# Binder design against a Paraburkholderia CdiA-CT RNase A domain-containing protein

The target is a bacterial CdiA-CT RNase A domain-containing protein from Paraburkholderia.

Target sequence: MKKSLHRNIRIRLLRTSVFSTVACALALTMLNAAAQTCLPPANGNWAQWLGQQESAGGHAVRCHVGKSESGLIGRIINRGGGKGDTCAPYPEAASSFTDAKTMLRAISDAIKTSAPGAVTGPNGRTTLTGRSEQKVGLVVETFTGKDPSKNRSPCDANKGFVCQGTRNWVAVIEKNDADCFLLTAYPK

Starting minibinder sequence: MTRKEIILEFIKKLKKELGPDAKLIDWHYREKNQYGQPVVEIIFENKKTGEVVVKKYKYKDVKKYVL

The predicted pose of the binder on its target:
Amino acid sequence: MKKSLHRNIRIRLLRTSVFSTVACALALTMLNAAAQTCLPPANGNWAQWLGQQESAGGHAVRCHVGKSESGLIGRIINRGGGKGDTCAPYPEAASSFTDAKTMLRAISDAIKTSAPGAVTGPNGRTTLTGRSEQKVGLVVETFTGKDPSKNRSPCDANKGFVCQGTRNWVAVIEKNDADCFLLTAYPK
Amino acid sequence: MTRKEIILEFIKKLKKELGPDAKLIDWHYREKNQYGQPVVEIIFENKKTGEVVVKKYKYKDVKKYVL
């Protein structure tokens, strides 16, 4: 057991000294880590933070970041159903941020402007929506011919699909007793 | 039926219940939630309003419903 626990325990145990020093220190450390896991770090170990979201159960990076037009079409029709495919197939729309930096900037800006309770509120899911000043990514949908014709262009890779750059995005944060993490994020 | 097929059949039934404006955006199987149980998470978007709805189910309940 590390000797530095004494300092952390004094800071965190103002309520009582009745409990075991080791157990309380570990519990407080775990609670602090959980509270920070759905907020992007102010001082940027962004890659580690994104990896932690994916490890907690999120899929924003693996499914919605840096995907090509052809890759998104492939997800819709399940062309990539081979080994290593971790993105669930047959969505009616598939989308991707241009890159991880674009996604992170959008989410970070929205968190900075949100009321504190919007992100850290009751257990459940918090849905953040936003519209960035610049396009954040690409949305691909099957062309039905009955689509409202929002002036969407056929995809270059396959005219059976419509492709649209967008400034709009969604992020879904899941909070429970043990965890708070980015469940998913995608352009819309 | 495979796990993927079971979940897709469940989603088909959900879409019928939610109505014609529900658009399937995403779904994900997770081996363990905070209680160690397999879960399915499904995201729909309303075609008319753009509202996002996230549904979460224990996989055992999904399986029981379909099978």

All structures and effects here come from computer prediction, and none has been measured.

## L8A/D26S

This variant ranks far worse than the starting design. In the binder's first helix, L8 rests against the target's Y90, and alanine loses that contact. On the first strand, D26 hydrogen bonds to the target's H59 and H64 and forms a salt bridge with R75, whereas the short, neutral serine only grazes H59. Either loss could be responsible, and a few new polar contacts elsewhere do not compensate.

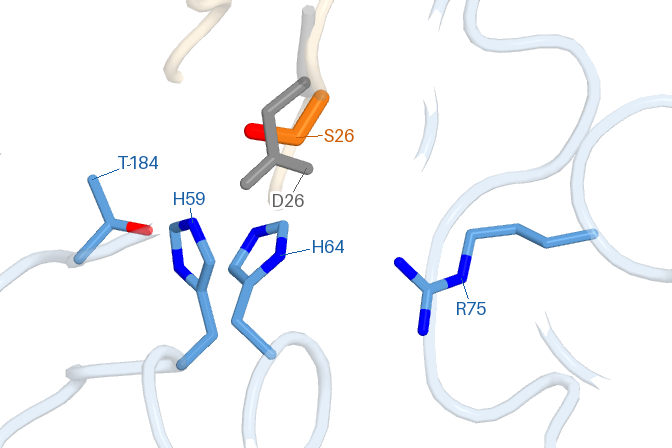
D26S beside target H59, H64, R75 and T184, with the old side chain in gray, the new one in orange and the target's residues in blue. Only one of the repeated predictions is pictured each time, with dashes for its possible hydrogen bonds; the text counts only contacts that most of the models share.

## L24I/W27Q/V52I

By the score, this combination is far inferior to the parent sequence, still the starting design. Binder I24 keeps the backbone hydrogen bonds to the target's E92 but loses leucine's packing on P91 and E92. Q27 still hydrogen bonds to the backbone of target P89, yet no longer lies against its ring as tryptophan does. On the third strand, I52 touches the same target residues as valine, T127 and V170. The likeliest reading is that this target loop needs nonpolar cover as well as hydrogen bonds.

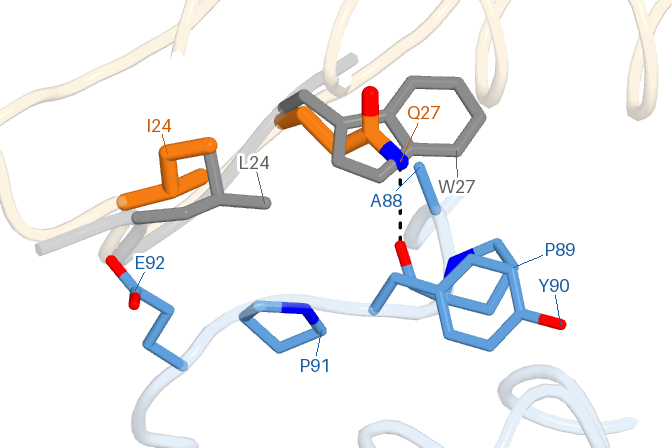
W27Q and L24I along the target loop from A88 to E92.

## K4Y/E41I/I43L

These changes leave the ranking about where it is and are not kept. Binder Y4 preserves the packing on target P89 and adds hydrogen bonds to N78 and the G82 backbone. On the second strand, I41 stays against target L183 while removing a negative charge near E174, and L43 settles onto Y186. Meanwhile, binder D26 loses its hydrogen bond to target H64. Gains and losses may cancel, so extra contacts alone are a poor guide.

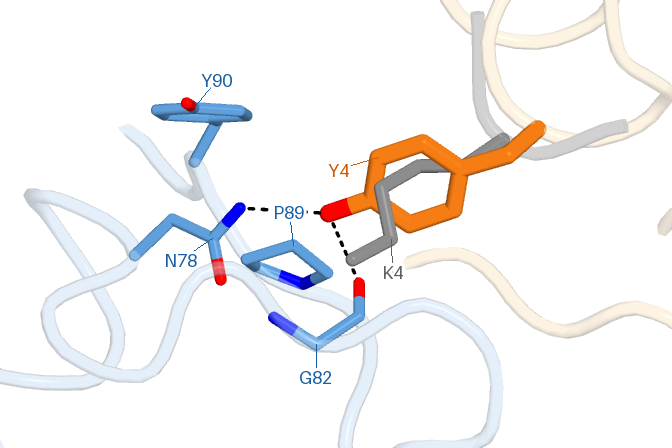
K4Y near target N78, G82, P89 and Y90.

## D26E/H28Y/Q34E

This variant ranks better and becomes the parent sequence. Glutamate is one carbon longer than aspartate, and binder E26 keeps the hydrogen bonds to target H59 and H64, adds one to T184, and packs on H59 and T184. It gives up the salt bridge with R75. Binder Y28 and loop residue E34 touch the same target residues as their predecessors, H59 and N176 respectively. The longer reach at position 26 is a plausible source of the gain, though no variant isolates it.

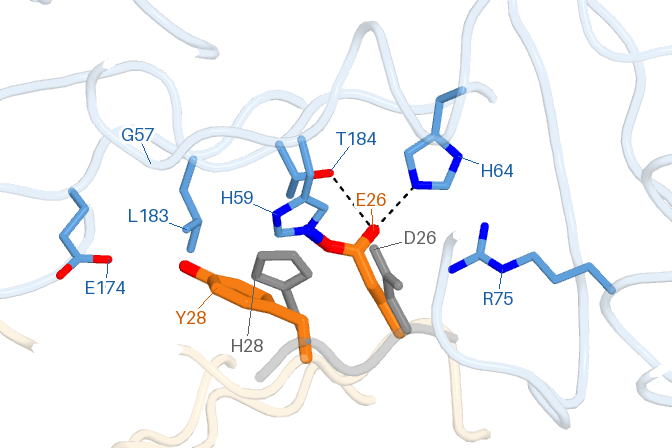
D26E and H28Y among target residues including H59, H64, R75 and T184.

## K47S

The computed effect is neutral, and the parent sequence stays. Binder K47 sits in a loop and only brushes the target's E92, while serine makes no lasting contact. The lysine apparently contributes little.

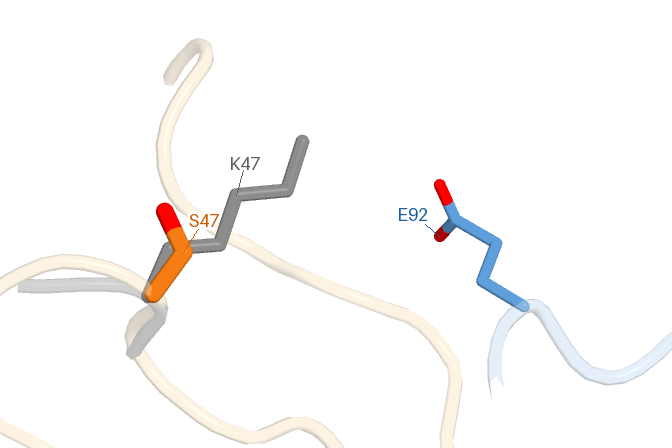
K47S near target E92.

## K23R/E45R/K56E

Together these changes are computed to be strongly unfavorable, and the binder can no longer be placed reliably on the target. In the parent sequence, binder K23, E45 and K56 form salt bridges with target E141, K188 and E174 respectively. K23R keeps its charge, but the other changes would put like charges where those pairs were. Repulsion is a reasonable suspect, although there are no trustworthy new contacts to check it against.

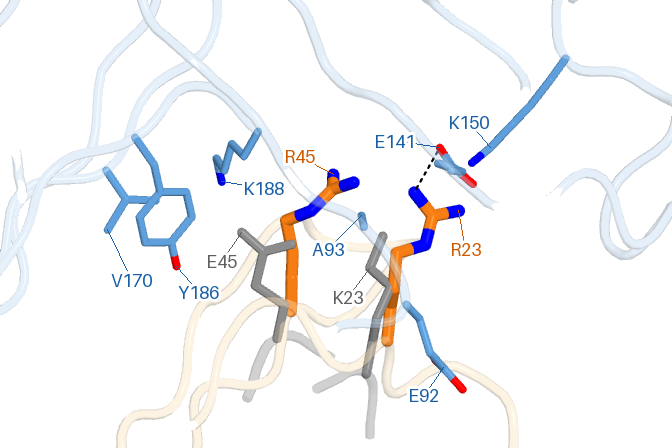
K23R and E45R with nearby target residues, including E92, E141, K150 and K188.

## K4A

Alanine here ranks about the same as lysine and is not adopted. It removes the packing of binder K4 on the target's P89, so that contact from the first helix seems dispensable.

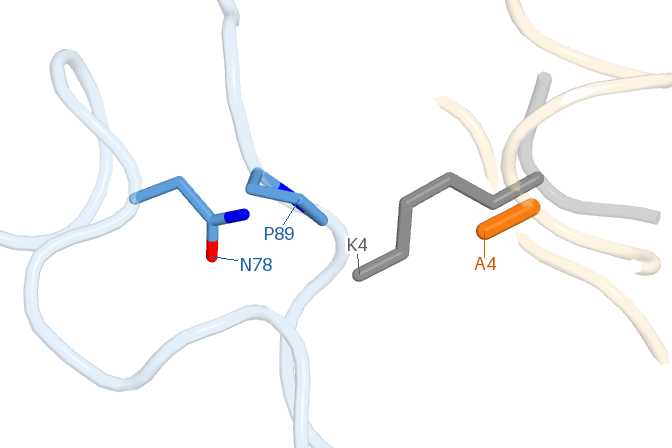
K4A beside target N78 and P89.

## W27F/R30Q

This pair is inferior by the score. Binder F27 still packs on target A88 and P89, but it has no ring NH to donate a hydrogen bond to the P89 backbone. Further along the strand, Q30 loses the salt bridge that R30 makes with target E174 in the parent sequence. Both losses may matter. Glutamine at position 27 keeps the hydrogen bond and phenylalanine keeps the packing, but of the side chains tried only tryptophan fully supplies both.

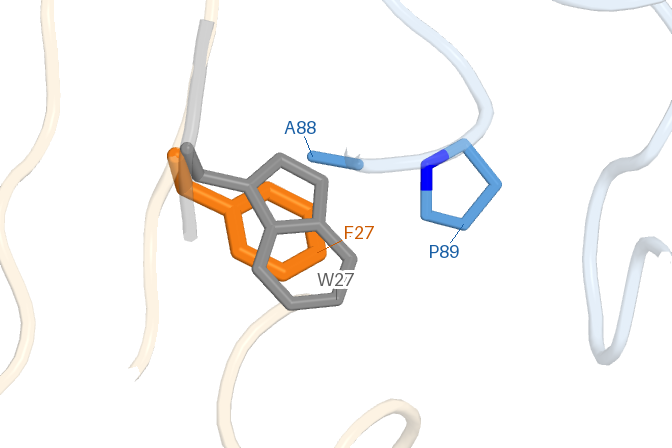
W27F against target A88 and P89.

## E26Q/Y35F/V52A

The variant ranks far worse than the parent sequence. Binder Q26 retains hydrogen bonds to target H64 and T184 but loses hold of H59. In the loop, F35 lacks the hydroxyl that Y35 uses to bond to target D177. A52 is too small to reproduce valine's packing on target T127 and V170. Separate parts of the interface are disturbed at once, so the blame cannot be divided.

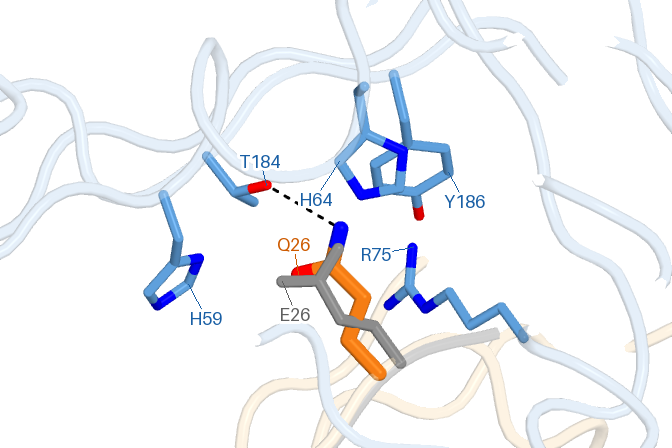
E26Q among target H59, H64, R75, T184 and Y186.

## K23Y/K47P

These changes are computed to be very unfavorable. Binder Y23 still lies against target E92 but cannot form lysine's salt bridge with E141, and P47 makes no stable contact. Elsewhere, the bridge from binder R30 to target E174 also disappears. Since serine is tolerated at position 47, the missing charge at 23 is the more obvious suspect, although proline could also distort the binder's loop.

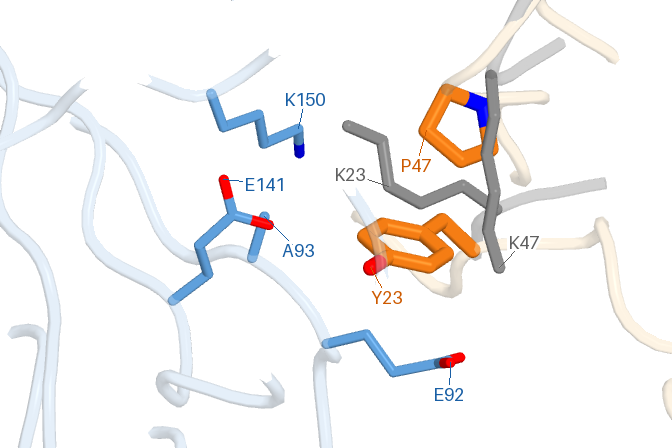
K23Y and K47P with target E92, A93, E141 and K150.

## L24I/E26Q

By the score, this pair is much inferior to the parent sequence. Binder I24 keeps its backbone bonds and packing with target E92 but misses P91, perhaps because isoleucine branches closer to the backbone than leucine. Q26 holds on to target H64 and loses H59 and T184. Both changes look conservative on paper, yet the outcome suggests that exact shape, charge or both matter along this strand.

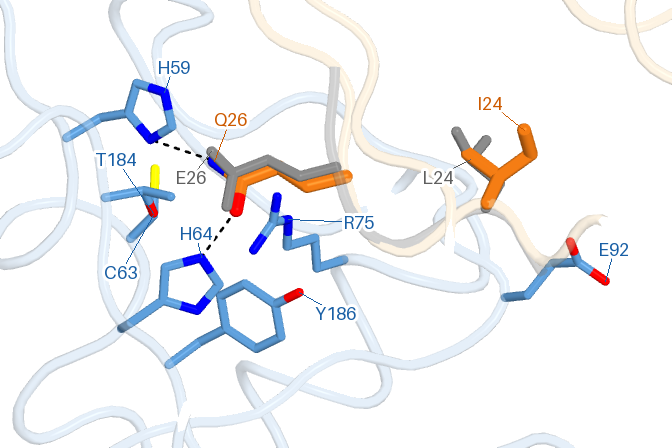
E26Q and L24I with target residues including H59, H64, E92 and T184.

## E41Q

The ranking is essentially unchanged, so the parent sequence stays. Binder Q41 still packs on target L183 and replaces the like-charge encounter with E174 by a hydrogen bond. That looks helpful, but relieving this repulsion does not seem to be enough by itself.

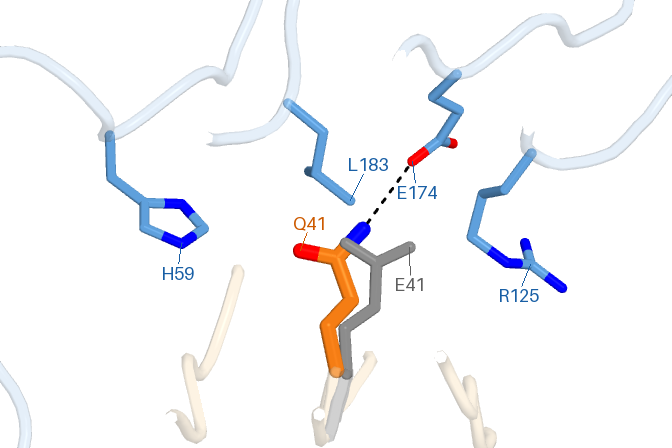
E41Q among target H59, R125, E174 and L183.

## K23N/V54D

This combination ranks far worse, with no dependable placement of the binder. Asparagine cannot replace the salt bridge from binder K23 to target E141. On the third strand, V54 packs on target R125 and V172. An aspartate might seem a good partner for that arginine, but it would also bring a charge against the nonpolar V172. Either change could account for the result.

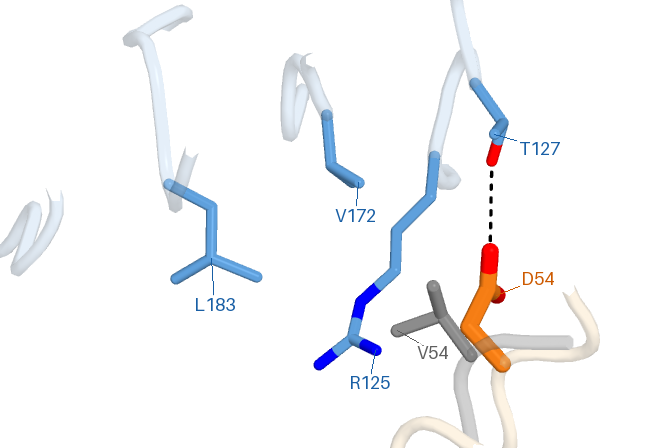
V54D near target R125, T127, V172 and L183.

## E26N/E45D

The pair is computed to be strongly unfavorable, and the predicted arrangement of the complex is too uncertain to interpret. Both binder side chains become shorter, and position 26 also loses its charge. N26 may be unable to span target H59, H64 and T184, while D45 may fall short of target K188.

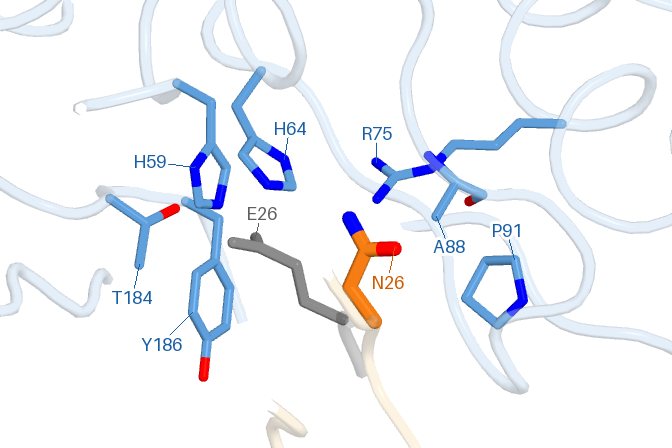
E26N, with the variant laid onto the earlier design's pose, near target H59, H64, R75 and T184.

## K56Y

Tyrosine is superior by the score, and this variant becomes the parent sequence. On the third strand, binder K56 forms a salt bridge with target E174 but also packs against the positively charged R125. Y56 gives up the bridge and keeps the packing without the like charge, and binder I43 now packs on target Y186. This change stands alone, so it earns the credit. A neutral aromatic ring probably suits the arginine well enough to outweigh the lost bridge.

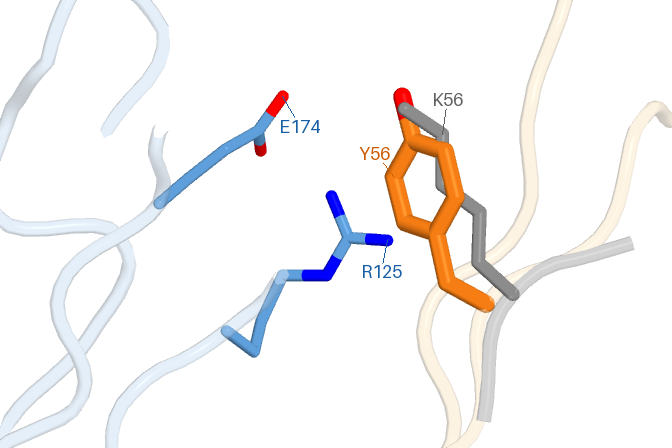
K56Y beside target R125 and E174.

## K4R/E34D/Y56I

This variant ranks worse than the new parent sequence. Binder R4, D34 and I56 still pack on target P89, N176 and R125 respectively, and D34 even avoids the close approach of E34 to the target's acidic E174 and D177. The contacts therefore do not explain the decline. Isoleucine may be a poorer partner for arginine than a flat ring, but that change is not tested alone.

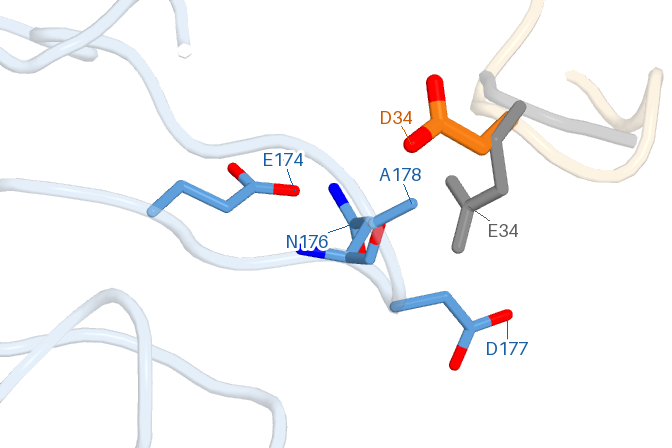
E34D near target E174, N176, D177 and A178.

## Y28H/E41W

These changes are computed to be favorable and are carried forward. Binder position 28 returns to its original histidine, which keeps the packing on target H59 and drops tyrosine's hydrogen bond to R62. W41 trades glutamate's hydrogen bond to H59 for broad packing across target H59, L183 and T184. Binder E26 in turn lets go of H59 and packs on H64. Since neither glutamine nor isoleucine at position 41 comes with a gain, the large ring may be what helps, though the return to H28 could contribute.

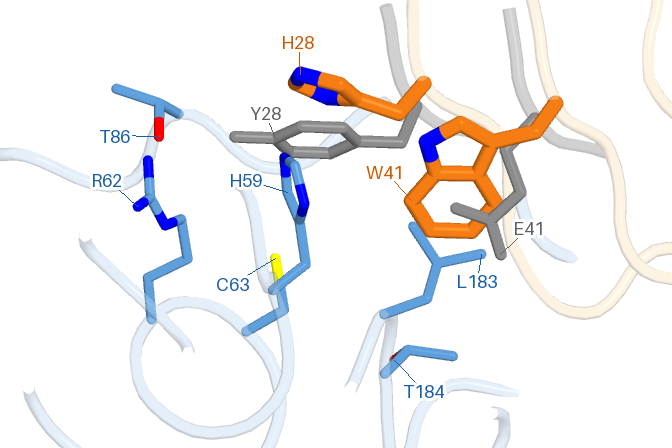
Y28H and E41W with target residues including H59, R62, L183 and T184.

## The final design and what the target wants

The last variant is the best overall. It differs from the start by D26E/Q34E/E41W/K56Y, ranks far better, and has a confidently predicted interface.

Final sequence: MTRKEIILEFIKKLKKELGPDAKLIEWHYREKNEYGQPVVWIIFENKKTGEVVVKYYKYKDVKKYVL

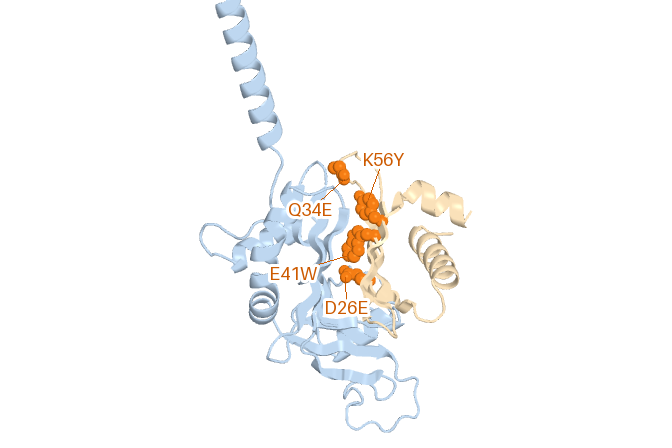
The whole final complex, with the target in pale blue, the binder in pale orange and the side chains that differ from the start as orange spheres.

The predictions favor an interface built mainly on the binder's strands. On the first, they favor L24 against target P91 and E92, a long acidic side chain at position 26 reaching H64 and T184, and W27 both covering and hydrogen bonding to the loop at P89. On the other strands, they favor large aromatics at position 41, over target H59, L183 and T184, and at position 56, against R125. Valines at 52 and 54 supply compact nonpolar contact with target T127, V170 and V172.

Around these, the better-ranked designs keep binder K23, R30 and E45 paired with target E141, E174 and K188, along with L8 on target Y90 and Y35 bonded to D177. Binder positions 4 and 47 tolerate small side chains.

The predictions argue against a neutral side chain at binder position 26, replacing L24 or W27, removing the positive charge at 23, reversing or shortening E45, and making the valines smaller or charged. These warnings all rest on combined changes, so each is less certain than the preference for tyrosine over lysine at 56.